The target is a barstar (barnase inhibitor) domain-containing protein from Hymenobacter.

Target sequence: MSTTYPFLVADLEDQATPGRQQRLLVNLSNMDDYYNVFEKYGFSGSGASWAEHIETILEEHAPALLDHVELLGQGEIFGVYTDGPGATEQFLALIQPIFGDLGSLSKYLSQADPGDFFE

Starting minibinder: PTRRARRYEEEMNNPELARARAIRLLPFFLDVAKATGDPKLKAALIKAGIEFIDDYIEVLKAN

A model of the two together, with the target as the first chain:
Amino acid sequence: MSTTYPFLVADLEDQATPGRQQRLLVNLSNMDDYYNVFEKYGFSGSGASWAEHIETILEEHAPALLDHVELLGQGEIFGVYTDGPGATEQFLALIQPIFGDLGSLSKYLSQADPGDFFE
Amino acid sequence: PTRRARRYEEEMNNPELARARAIRLLPFFLDVAKATGDPKLKAALIKAGIEFIDDYIEVLKAN
Repeated sequence: MSTTYPFLVADLEDQATPGRQQRLLVNLSNMDDYYNVFEKYGFSGSGASWAEHIETILEEHAPALLDHVELLGQGEIFGVYTDGPGATEQFLALIQPIFGDLGSLSKYLSQADPGDFFE
Repeated sequence: PTRRARRYEEEMNNPELARARAIRLLPFFLDVAKATGDPKLKAALIKAGIEFIDDYIEVLKAN
């Protein structure tokens, strides 16, 4: 995998802890087309909405990865801490193909039951 | 229900769990604020920070 869009990946270096070695970040404030796709299917598209959907995808397809990542979503910000480059690569390999393309995201959201989500 | 939906219900009934989540969010917002010079991202971070504080206060008021 050579692209990380929409995720900005950073190494935490001297501020790292065992569970927080790298950070992935999405700033939703300029992503109106993403909000439109979420809202089309009844989801808010907020950082919390991203966290709910991504946690659900991980629970279904890579549940062991949930022990190596921490999902944080509030308002127009979605973030992930990982415990190292291995977890980051696994996360991106699964999530980036869905969230990096509006067509793929729309397909995923069309199949999600809004009754299973708070956001 | 998803893990997040179940966690939300637990946090509304257990202020210590809500406090633990709030403590995790604050360093995340500070880390991102330190890493950016973009005024739009800084504004988004301030709004997100206010929202999680308001959510946490609601948990405390309910318990």

All structures and binding outcomes here are computed predictions, and none has been measured.

## Mutant 1: K34Q

Is the binder mutation K34Q affinity-enhancing, affinity-reducing or neutral?

Prediction: Neutral. In the binder's second helix, K34 only grazes target Q15, and glutamine makes no lasting contact, so there is apparently little to lose here. The starting design remains the baseline, the best design so far and the one each mutation is added to.

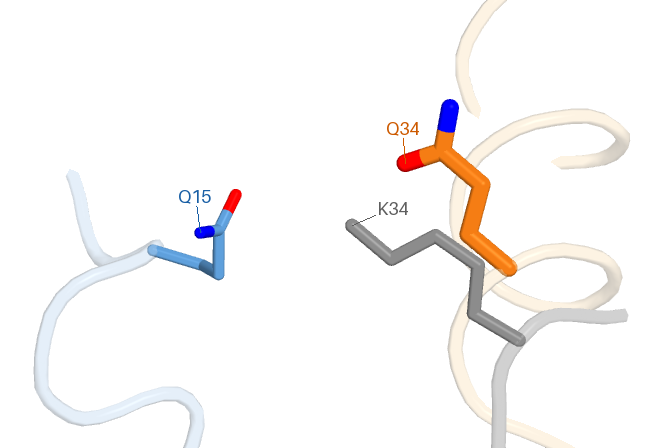
K34Q near target Q15, with the old side chain in gray, the new one in orange and target residues in blue. Only one of the repeated predictions is pictured each time, with dashes for its possible hydrogen bonds; the discussion ignores those that don't recur across predictions.

## Mutant 2: D31Y

Does D31Y lose or gain affinity relative to the baseline?

Prediction: It loses affinity. Binder D31, in helix 2, hydrogen-bonds to Y81 on a target strand. The much bulkier tyrosine may be unable to reproduce that bond, although its placement is too uncertain to tell. D31 stays.

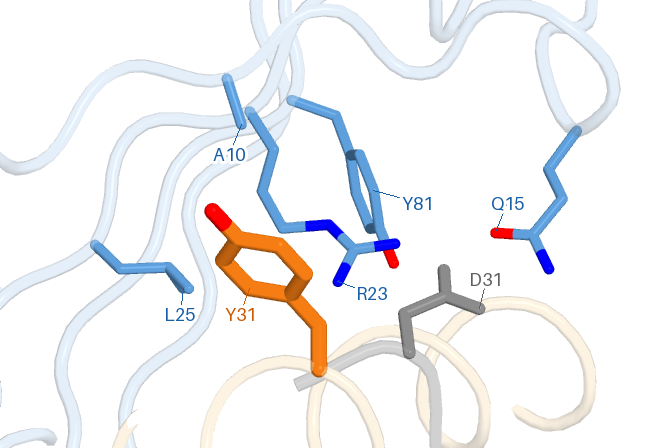
D31Y with target R23, L25 and Y81.

## Mutant 3: D31K

Does D31K gain or lose affinity for the target?

Prediction: It loses affinity. Lysine cannot accept a hydrogen bond from target Y81 as aspartate can, and this mutant also lacks a reliable pose. Both replacements suggest that the site prefers a short acceptor, and the baseline keeps D31.

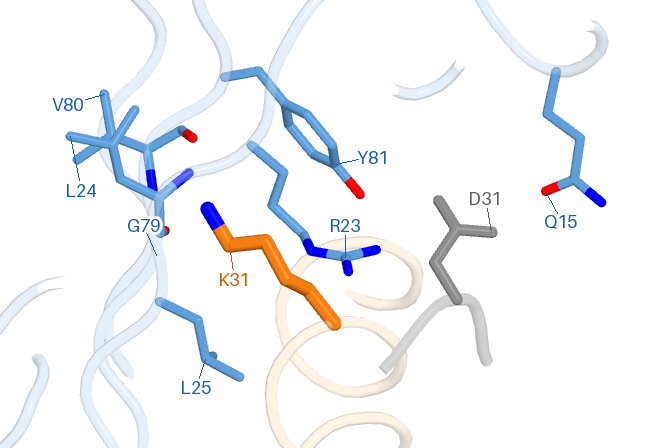
D31K laid onto the baseline's pose, near target R23, L25 and Y81.

## Mutant 4: R4Y

How would binding shift if the binder took on R4Y?

Prediction: It would probably strengthen greatly. In helix 1, binder R4 rests against target E52. Tyrosine keeps that contact, reaches target A51 and adds a backbone-mediated hydrogen bond with target E55. Nearby, binder T2 gains hydrogen bonds to target E52 and D116. The flat ring may seat this end of the binder more snugly on the target helix. R4Y joins the baseline.

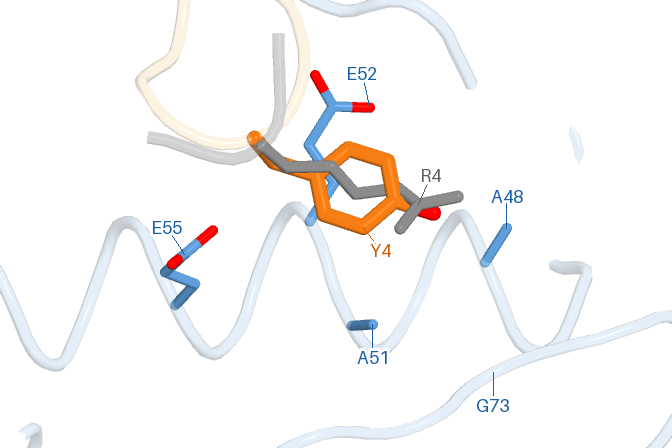
R4Y beside target A51, E52 and E55.

## Mutant 5: F29Q

What happens to binding when the binder carries F29Q?

Prediction: Binding probably deteriorates sharply. Binder F29, in helix 2, lies against Q74 in a target loop. With glutamine there is no dependable pose to inspect, but a flexible polar chain is plausibly a poor substitute for the ring's broad packing surface. F29 stays.

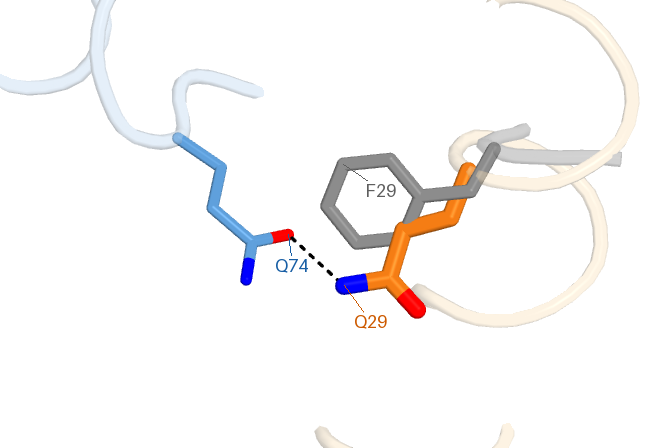
F29Q beside target Q74.

## Mutant 6: R7M

Would you class R7M as affinity-enhancing, affinity-reducing or neutral?

Prediction: Affinity-reducing. Binder R7, in helix 1, forms a salt bridge with target E55, whereas uncharged methionine finds no stable partner. This acidic target helix seems to reward a positive charge here, and R7 is retained.

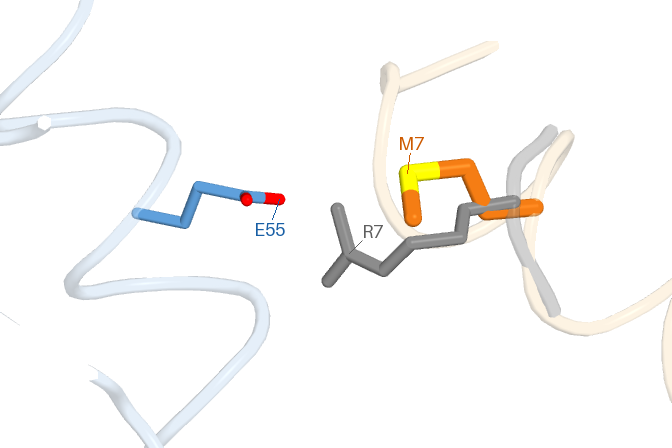
R7M near target E55.

## Mutant 7: K42I

Compared with the baseline, does K42I lose or gain affinity?

Prediction: It gains affinity. Neither side chain at this helix 3 position holds a contact with the target, so any effect is presumably indirect. Farther along the helix, binder K47 gains a salt bridge with target E76, and binder E51 a hydrogen bond to the backbone of target G75. K42I is carried forward.

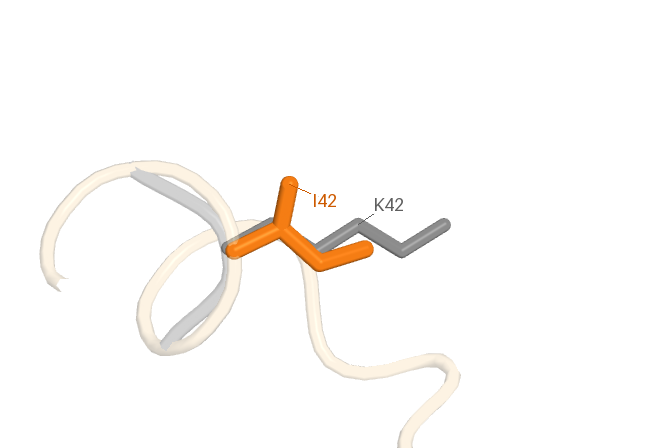
K42I, with no target residue close enough to draw.

## Mutant 8: A44L

Is affinity for the target gained or lost with A44L?

Prediction: Much affinity is lost. Binder A44, in helix 3, sits against target I77, while leucine meets target S29 instead. Binder R21, V32 and L41 also lose contacts with target G73, R23 and L25, respectively. The larger side chain may wedge the surfaces apart. A44 stays.

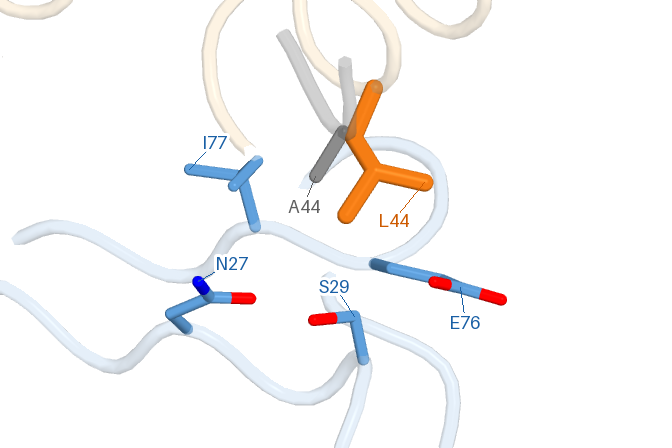
A44L among target N27, S29, E76 and I77.

## Mutant 9: F52A

How would F52A shift binding to the target?

Prediction: It would probably strengthen. Both phenylalanine and alanine touch target Q74 from helix 3. With alanine, binder F29 also reaches target I77, although binder Y4, R21 and R24 lose hydrogen bonds. Removing bulk may let the neighbouring side chains fit better. F52A enters the baseline.

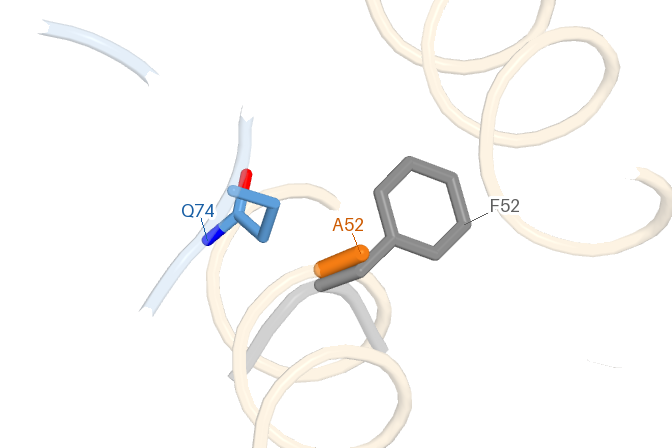
F52A beside target Q74.

## Mutant 10: P27E

What happens to binding with P27E?

Prediction: Binding probably improves. Binder P27, in helix 2, has no regular target partner. Glutamate forms a salt bridge with target R20 and a backbone-mediated hydrogen bond with target Y81. Binder F28 gains a similar bond, and binder R24 pairs with target E70. Charge pairing likely helps, as may removing a proline from a helix. P27E is kept.

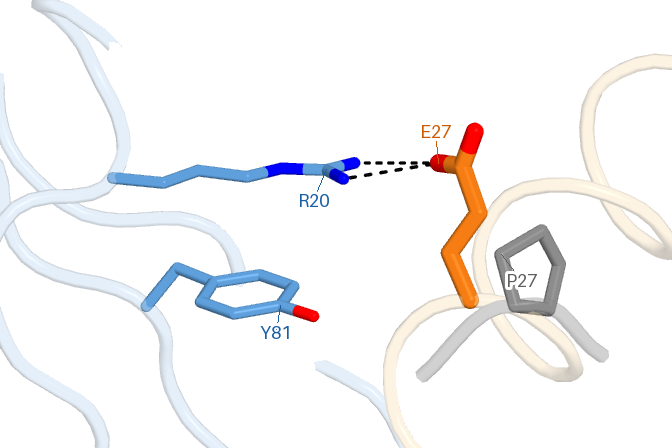
P27E with target R20 and Y81.

## Mutant 11: Y4R

Is Y4R affinity-enhancing, affinity-reducing or neutral?

Prediction: Affinity-reducing. Restoring arginine preserves packing against target E52 but gives up target A51, and binder T2 loses its hydrogen bonds to target E52 and D116. Contacts gained elsewhere apparently do not compensate. This mirrors R4Y and suggests that the ring helps position binder T2. Y4 stays.

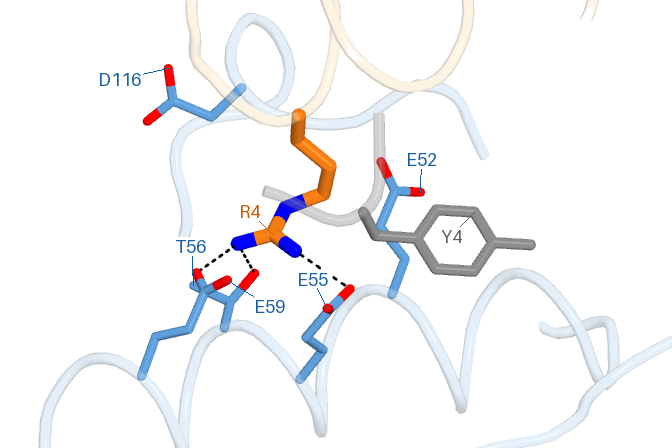
Y4R with the old binder laid onto the new pose, near target E52, E55 and D116.

## Mutant 12: Y8E

Does Y8E lose or gain affinity against the baseline?

Prediction: Neither gain nor loss. Tyrosine and glutamate both lean on target F118 from helix 1, so this contact does not seem to require an aromatic ring. The baseline keeps Y8.

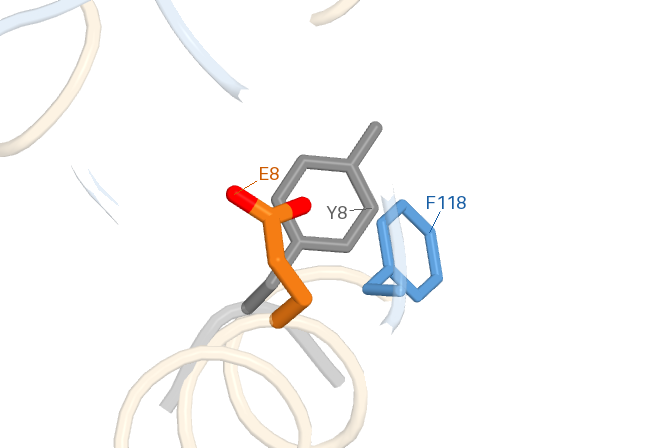
Y8E beside target F118.

## Mutant 13: R21T

Does R21T gain or lose affinity for the target?

Prediction: Neither; affinity is about the same. Binder R21, in helix 2, hydrogen-bonds to target Q74, and the shorter threonine loses that contact. The bond may be dispensable, or offset by changes such as binder L25 meeting target G73. R21T is not adopted.

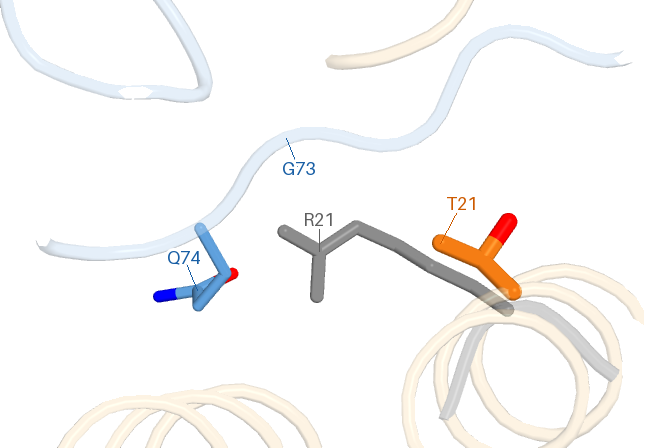
R21T near target G73 and Q74.

## Mutant 14: A48S

How would binding shift if the binder took on A48S?

Prediction: It would probably not shift. Binder A48, in helix 3, touches target Q74, while serine hydrogen-bonds to the backbone of target Q74 and E76. These bonds may only repay the cost of stripping water from the hydroxyl. The baseline keeps alanine.

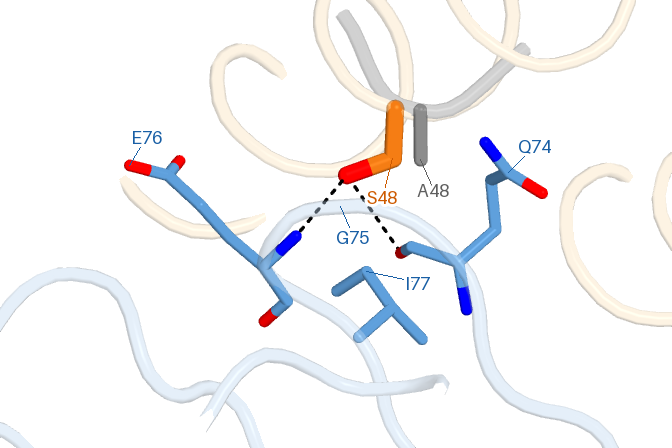
A48S beside target Q74, G75, E76 and I77.

## Mutant 15: T2K

What happens to binding when the binder carries T2K?

Prediction: Binding probably deteriorates. In the binder's opening loop, T2 hydrogen-bonds to target E52, nestles against it and target F117, and pairs backbone to backbone with target D116. Lysine merely rests against that aspartate. Even among acidic neighbours, a compact fit appears to matter more than positive charge. T2 stays.

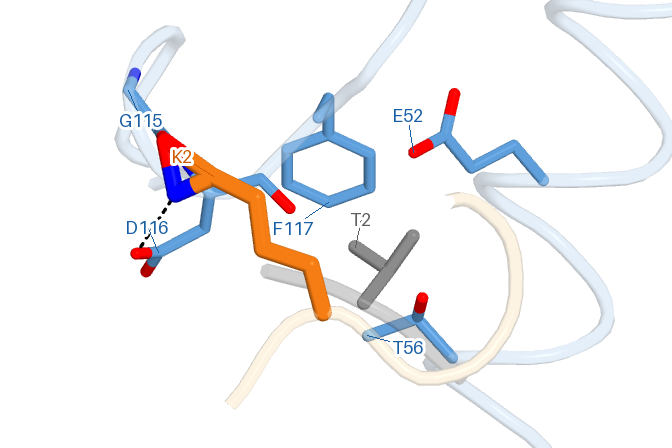
T2K with target E52, D116 and F117.

## Mutant 16: L41H

Would you class L41H as affinity-enhancing, affinity-reducing or neutral?

Prediction: Neutral. Binder L41, in helix 3, lies across target L25 and N27. Histidine keeps both contacts and hydrogen-bonds to the asparagine. Elsewhere, new packing appears while binder F28 loses touch with target L25, so the changes may cancel. L41 is retained.

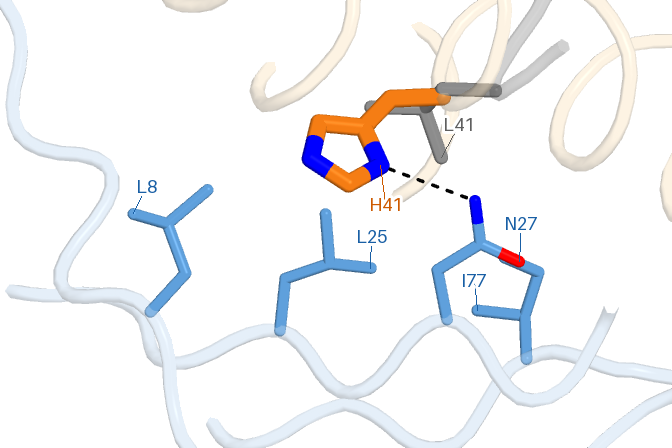
L41H with target L25, N27 and I77.

## What the predictions favor

The best design overall carries R4Y, P27E, K42I and F52A, and is predicted to bind far better than the start.

Final sequence: PTRYARRYEEEMNNPELARARAIRLLEFFLDVAKATGDPKLIAALIKAGIEAIDDYIEVLKAN

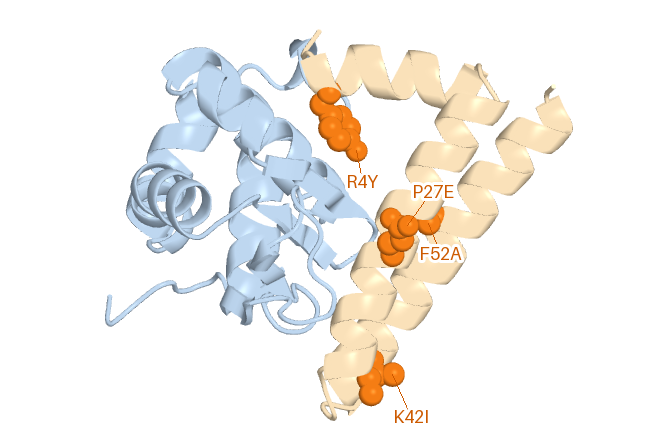
The final complex, with the target in pale blue, the binder in pale orange and side chains that differ from the start as orange spheres.

Along the target's acidic helix, the predictions favor a compact hydrogen-bonding threonine at binder position 2, an aromatic tyrosine at 4 and a positive charge at 7, facing target E55.

Across the target's strands, binder L25, F28, V32, L41 and L45 supply hydrophobic packing. Of these only L41 is varied, and it tolerates histidine. Acidic side chains are favored at binder positions 27 and 31, facing target R20 and Y81.

Around target Q74 and I77, the predictions favor a phenylalanine ring at binder position 29 and small side chains at 44 and 52. Isoleucine is preferred to lysine at 42, apparently for indirect reasons.

The substitutions tried at binder positions 8, 21, 34 and 48 make little predicted difference, even when they add hydrogen bonds. The predictions argue against lysine at 2, arginine at 4, losing the charge at 7, proline at 27, glutamine at 29, tyrosine or lysine at 31, and bulk at 44 or 52.